Our target is a fungal HPt domain-containing protein, with this sequence: MTTFDQLLDMDDEDDHGFSFSIVSNYFEQAEATFKEMDTALNKGDLSELSRLGHFLKGSSAAIGLSKVKKTCERIQNIGNRQDGEERLTEAEALKRIESLLEQVKEEYAEAEAHLKSIYEEAR

Our starting binder is a nanobody of 123 residues: QVQLQESGGGLVQPGGSLRLSCAASGDILFFIGPGWYRQAPGHQRELVAVKDYSGATNYTESVKGRFTISRDNARKMVYLQMNSLKPEDTAVYYCNARILLLIDGTLRKEDYWGQGTQVTVSS

Predicted starting complex, target first:
């Protein structure tokens, strides 16, 4: 059973109100988090970028968004100046996070459209 | 392991304000039903404020218009803004929440209580 299927199973039989409220809260949090990431990136605040990446990684996992989760995990790790086994300078980390932030926004937009179509189809 | 920790209590004069915070530690994903409860010496614990998963709030009658519950999932925080405090508000305040977790690929709902924070309103 996928993680998203588990979320749907928490709904009452004919009412997706619970799962939809969780998904809707996720959309609001993700969009706010991207804005906070933009601000942190402009300030060069790697610690904040790592914190925000960690947060969005967890919430994306709960919704079952594997691509968004994986990209957020890289942002989290690069915010700690680690990319795999590579240790990064601050400048290298910020440059990679700038690219990853653009990537994760695209992955998020695709996921958002897909999730919205699921709830429209089910109703 | 998830834990809830309250802060922001203290001694305040009647008419004053305090903001209580409840920090969740661990890999929490979403607050489903955060609430604040209080217990005065010699009394049972009573509901103060609760916010359901849809965002609707309910307050005990004696605090309506003076207290406001809010949450910040990105920071894993629940708040209680307490204005126009009265001596009758003196109590230990507890945070309670049902939390959505992802453990080894399984979504779970679990209830947690904090340790409490003392609020004392006296002239």
């Amino acid at each position: 059973m996928t993680t998203f299927d588990q979320l749907l199973d928490m709904d009452d039989e004919d009412d997706h109100g619970f799962s939809f409220s969780i998904v809707s809260n996720y959309f609001e949090q993700a969009e706010a988090t991207f804005k906070e990431m933009d601000t942190a990136l402009n300030k060069g605040d790697l610690s904040e970028l790592s914190r925000l990446g960690h947060f969005l990684k967890g919430s994306s996992a709960a919704i079952g968004l594997s691509k968004v989760k994986k990209t957020c995990e890289r942002i989290q790790n690069i915010g700690n100046r680690q990319d795999g086994e590579e240790r990064l300078t601050e400048a290298e980390a910020l440059k990679r996070i700038e690219s990853l932030l653009e990537q994760v926004k695209e992955e998020y937009a695709e996921a958002e459209a897909h999730l919205k179509s699921i709830y429209e189809e089910a109703r | 392991q998830v834990q809830l920790q309250e802060s922001g209590g203290g001694l305040v004069q009647p008419g004053g304000s305090l903001r209580l915070s409840c920090a969740a530690s661990g890999d929490i994903l979403f607050f489903i039903g955060p609430g604040w409860y209080r217990q005065a010496p010699g009394h049972q614990r009573e509901l103060v404020a609760v916010k359901d998963y849809s965002g609707a709030t309910n307050y005990t009658e004696s605090v309506k218009g003076r207290f406001t519950i809010s949450r910040d999932n990105a920071r894993k925080m629940v708040y209680l803004q307490m204005n126009s405090l009265k001596p009758e508000d003196t109590a230990v305040y507890y945070c309670n929440a049902r939390i959505l977790l992802l453990i080894d690929g399984t979504l779970r709902k679990e209830d947690y209580w904090g340790q409490g924070t003392q609020v004392t309103v006296s002239s």

The site is helical. The nanobody's CDR1 loop lies against target residues including F18, I22, Y26 and I63, CDR2 meets target F18 and S21, and CDR3 covers target T3, Q6, L7 and M10. Numbering is sequential along each chain, not by an antibody scheme. Every structure and every effect described here comes from computer prediction, not measurement.

We begin with the binder swap F30→K, which is predicted to weaken binding sharply. F30, in CDR1, nestles among target I22, Y26, Q29, S59 and I63, whereas the lysine variant cannot be placed reliably. This largely nonpolar patch probably suits a ring better than a charge that needs water around it.

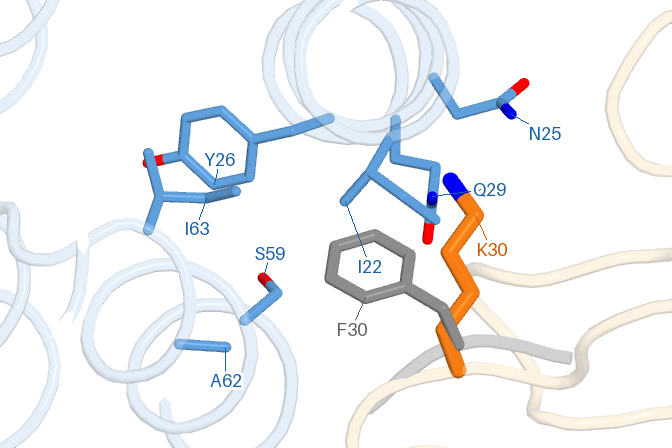
Binder F30→K overlaid on the earlier pose, with the old side chain gray, the new one orange, and target residues including I22, Y26 and I63 blue. Here and below, any dashes link polar atoms that lie close in one sampled model; some don't hold up in repeat predictions, and the text doesn't count them.

Round two tries L107→Y in CDR3, and binding is predicted to weaken. The leucine rests against target T3, Q6, L7, M10 and A62, and its backbone hydrogen-bonds to Q6. Tyrosine gives no dependable arrangement, perhaps because its larger, flat ring fits that space poorly.

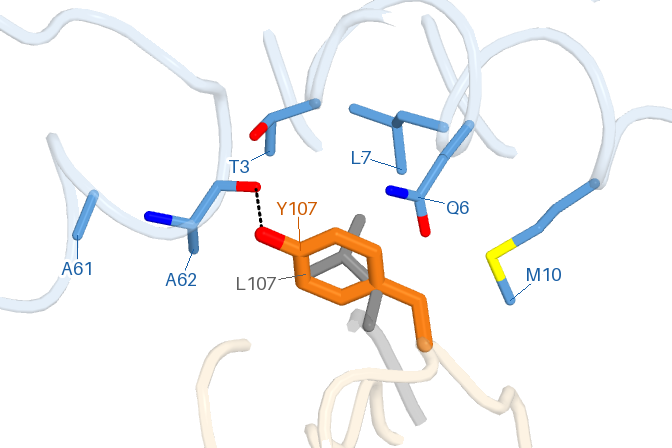
Binder L107→Y among target T3, Q6, L7, M10, A61 and A62.

Next comes F30→M + I32→L + L107→T, predicted to weaken binding greatly. It alters both contacts we have just met, plus CDR1's I32, which leans on target F18. The resulting complex is uncertain, and although lost nonpolar packing is plausible, we cannot blame any one swap.

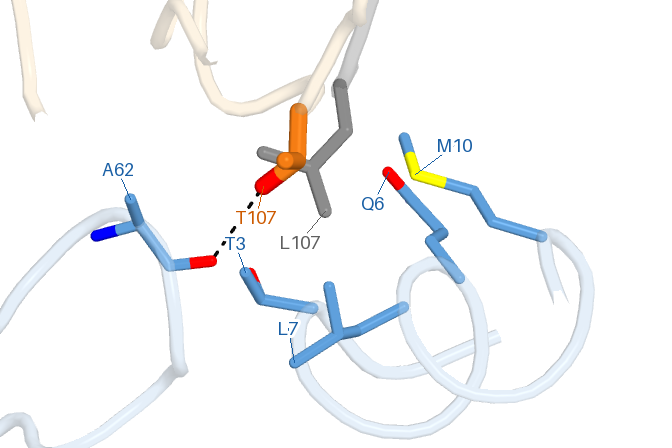
Binder L107→T beside target T3, Q6, L7, M10 and A62.

With L107→E alone, the prediction is much weaker binding. We have no trustworthy new contacts, but glutamate would bring a negative charge to the greasy side chains of target L7 and M10, where shedding its water is likely to be costly.

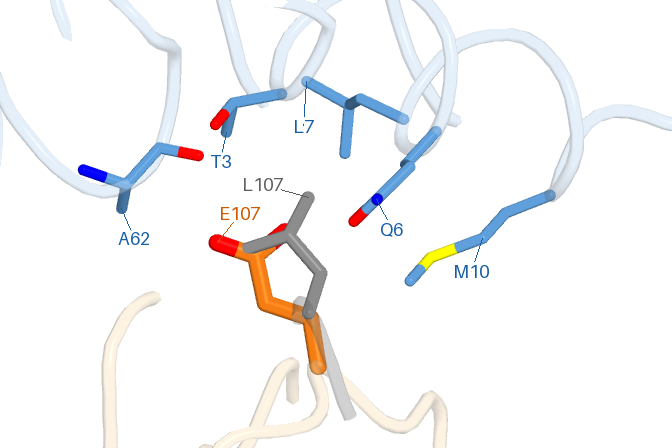
Binder L107→E with target T3, Q6, L7, M10 and A62.

In round five, D27→S + Y53→F + L107→G is predicted to weaken binding severely. Beforehand, binder D27 grazes target H54, and Y53 in CDR2 lies on target F18 and S21. Afterwards, the nanobody's position is unclear. Glycine removes the whole side chain at 107, a likely cost, though the other swaps may contribute.

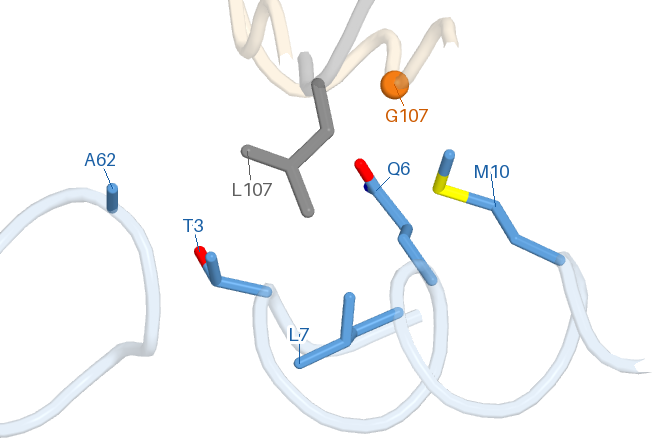
Binder L107→G facing target T3, Q6, L7, M10 and A62.

One position along, T106→P is predicted to weaken binding by a wide margin. The threonine only brushes target Q6, and the variant has no reliable placement, so contacts explain little. Proline restricts the backbone and may distort the loop where binder G105 and L107 both hydrogen-bond to that glutamine.

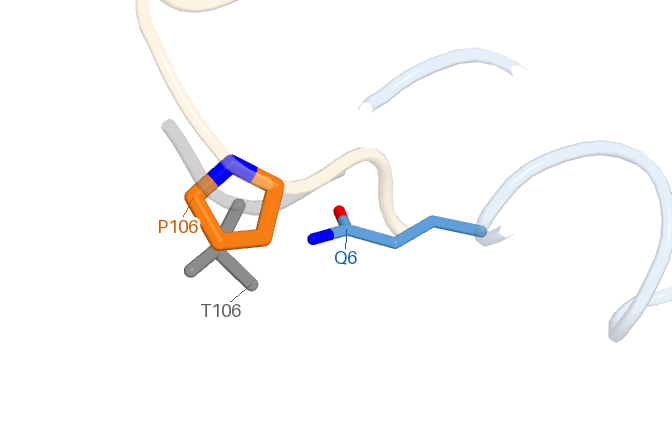
Binder T106→P next to target Q6.

Round seven, still from the starting sequence, is G105→D + T106→R + K109→I, and it is predicted to strengthen binding. Binder position 105 keeps its backbone bond to target Q6, and 106 still skims that residue. At 109, isoleucine retains the lysine's packing with target F18 but not M10, while framework A74 loses its contact with target F55. A nonpolar side chain may suit F18, but the contacts offer no clear explanation. All three swaps go into our working design, the best so far.

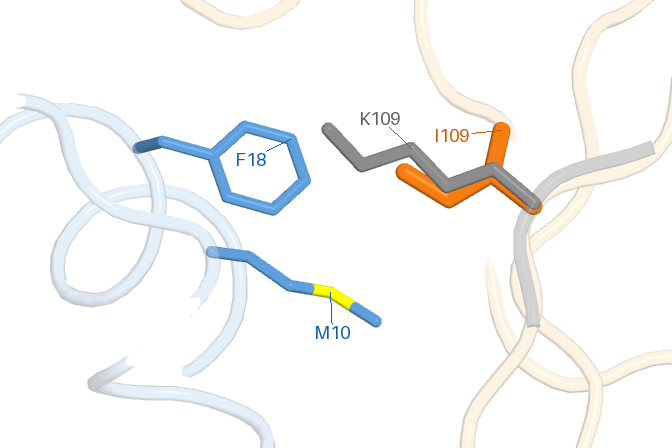
Binder K109→I near target M10 and F18.

On that background, I32→F + Y53→I + L107→S is predicted to weaken binding heavily. In the working design, I32 touches target F18 and I22, and Y53 touches target G17 and F18. The variant's contacts are unresolved. Crowding near F18 could matter, as could a small polar serine in the leucine's place.

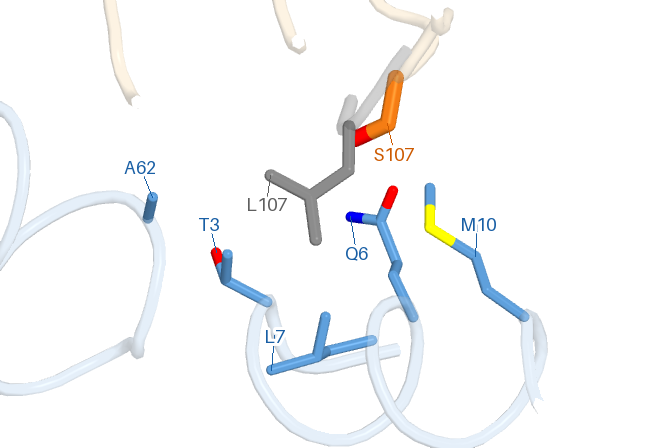
Binder L107→S superimposed on the earlier pose, with target T3, Q6, L7, M10 and A62.

Round nine combines I32→V + Y53→F + D105→G + L107→P, and predicted binding weakens steeply. No credible complex emerges. The first two swaps trim side chains beside target F18, and the others change the residues whose backbones bond to target Q6. Flexible glycine and proline, which lacks an amide hydrogen, might unsettle that stretch of CDR3.

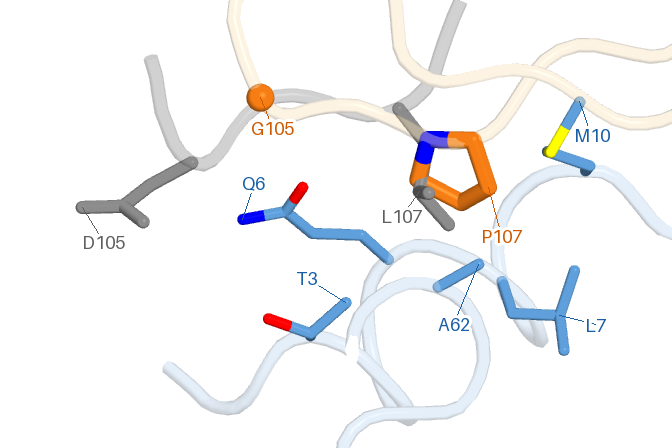
Binder L107→P + D105→G alongside target T3, Q6, L7, M10 and A62.

Now take I28→W in CDR1, which is predicted to strengthen binding. The isoleucine has no consistent target contact, while tryptophan just reaches target F55. Elsewhere, framework N73 gains a hydrogen bond to target E28. With so light a touch, the large ring may help partly by adjusting how the nanobody sits. W28 joins the working design.

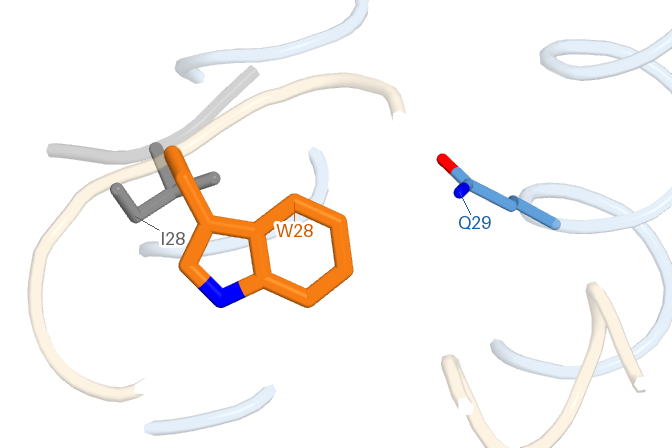
Binder I28→W shown with target Q29.

For I32→T + A56→R + T57→A + I109→T, the prediction is that binding weakens. Binder position 32 keeps target F18 but loses I22. Position 109, which by now lies against both target M10 and F18, is left grazing M10. The CDR2 positions 56 and 57 make no lasting contact before or after. Reduced nonpolar packing may outweigh a new backbone hydrogen bond between binder N73 and target Q29, and we keep none of these swaps.

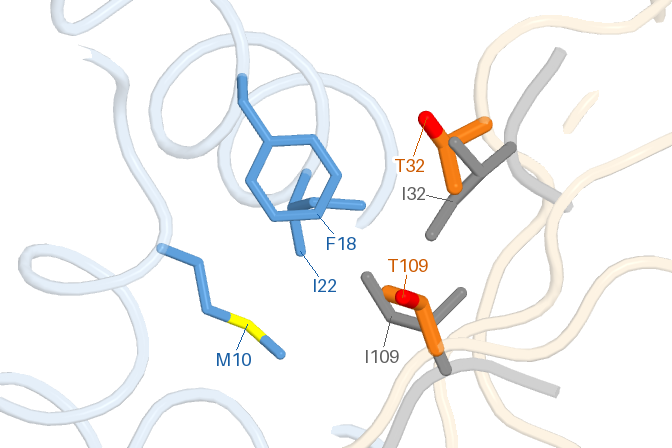
Binder I32→T + I109→T with target M10, F18 and I22.

Round twelve, F31→L + L100→R + D105→S + L107→V, is predicted to weaken binding drastically. Binder F31 only skirts target N25, but L100 in CDR3 presses on target M10 and I22. The variant cannot be positioned with confidence. Putting a charge at 100 and shortening 107 could both disturb the packing around target M10.

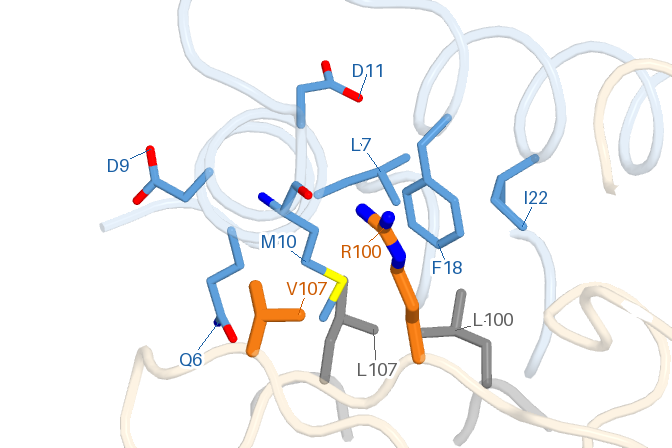
Binder L107→V + L100→R overlaid on the earlier pose, with target residues including L7, M10, F18 and I22.

Then we have L29→A + I32→T + P34→S + L101→R, together predicted to strengthen binding. Binder L29 lies on target G58, S59 and A62, whereas alanine makes a backbone hydrogen bond to target Q29 instead. Binder T32 again keeps only target F18, and positions 34 and 101 have no stable contact either way. Binder N73 loses its bond to target E28, and binder I109 its packing with target M10.

Perhaps CDR1 settles differently, though no swap is isolated. Notice that I32→T has now appeared in both a loss and a gain, so its own effect is unknown. The working design takes all four swaps.

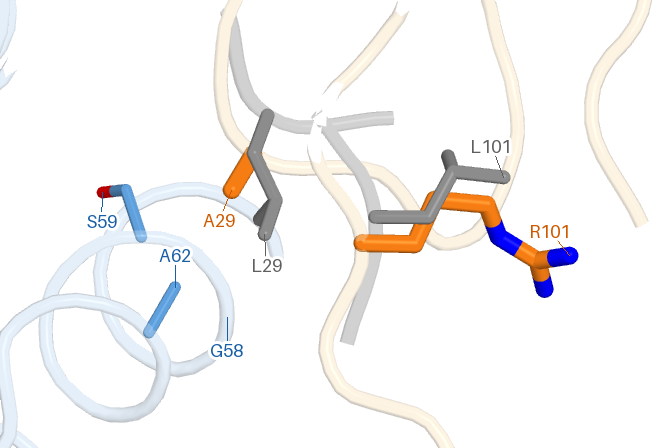
Binder L29→A + L101→R, with target G58, S59 and A62.

Round fourteen brings F31→K + L100→M + L102→Q + L107→V, and a large predicted weakening of binding. Binder F31 lightly touches target I22 and N25, L102 sits on target A61 and A62, and the other two leucines share target M10. The new contacts are uncertain, but changing all three leucines plausibly erodes CDR3's nonpolar face.

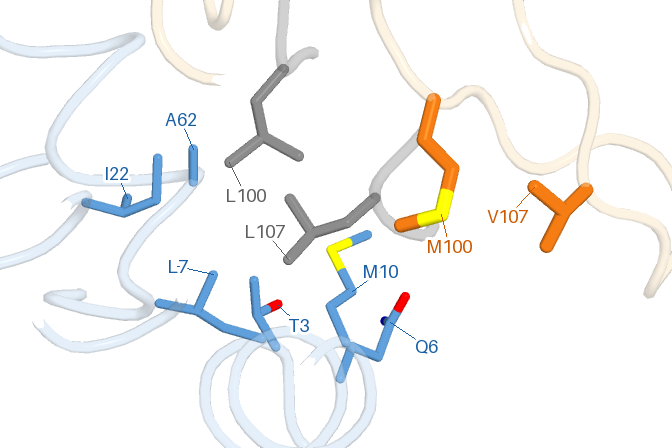
Binder L107→V + L100→M superimposed on the earlier pose, with target residues including L7, M10, I22 and A62.

With Y53→I + R106→K + R108→Y + I109→L, binding is predicted to weaken. Binder position 53 shifts from target G17 and F18 to S21 and I22. Positions 106 and 108 remain marginal, while L109 settles on target F18. Binder F30 loses its packing with target N25 and Q29, and framework N73 moves its packing from the former to the latter. Binder R75 gains a salt bridge to target E36 but nears the like charge of target R51. Losing the ring at 53 may shift the interface at F30's expense, though these swaps cannot be separated.

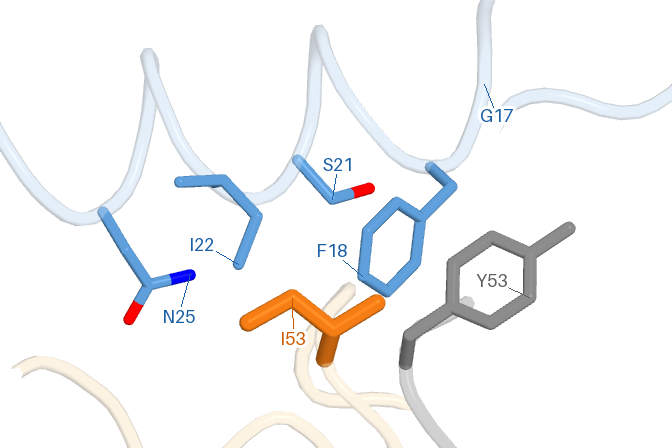
Binder Y53→I among target G17, F18, S21, I22 and N25.

The best design overall is therefore the one from round thirteen: QVQLQESGGGLVQPGGSLRLSCAASGDWAFFTGSGWYRQAPGHQRELVAVKDYSGATNYTESVKGRFTISRDNARKMVYLQMNSLKPEDTAVYYCNARILRLIDDRLRIEDYWGQGTQVTVSS

It carries I28→W + L29→A + I32→T + P34→S + L101→R + G105→D + T106→R + K109→I. It is predicted to bind far more strongly than the start, with moderate confidence in the modelled interface.

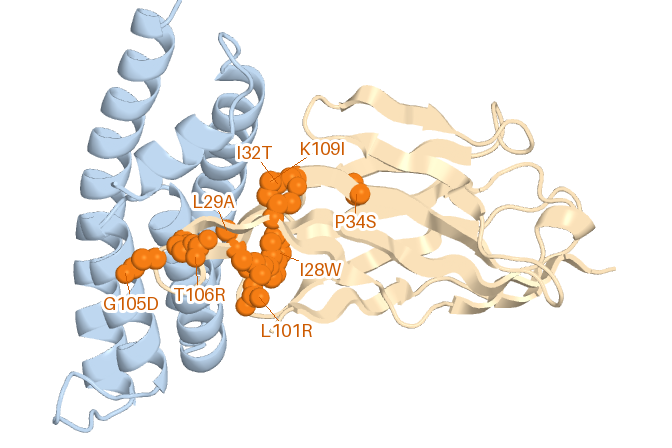
The whole final complex, with the target pale blue, the binder pale orange, and side chains that differ from the start as orange spheres.

So what does this target want? The predictions favor two nonpolar anchors on the binder: phenylalanine at 30, against target I22, Y26 and I63, and leucine at 107, against target L7, M10 and A62. Every variant that replaces L107 fares worse, although only tyrosine and glutamate are tested alone.

Around those anchors, the favored design has W28 on target F55, leucines at 100 and 102, and Y53 on target F18. Its backbone hydrogen-bonds to target Q6 from positions 105 and 107, and to target Q29 from a small alanine at 29. Among these supporting positions, only 28 is tested on its own. The predictions argue against lysine at 30, glutamate or a bulky ring at 107, and proline at 106, between the two residues that hold target Q6.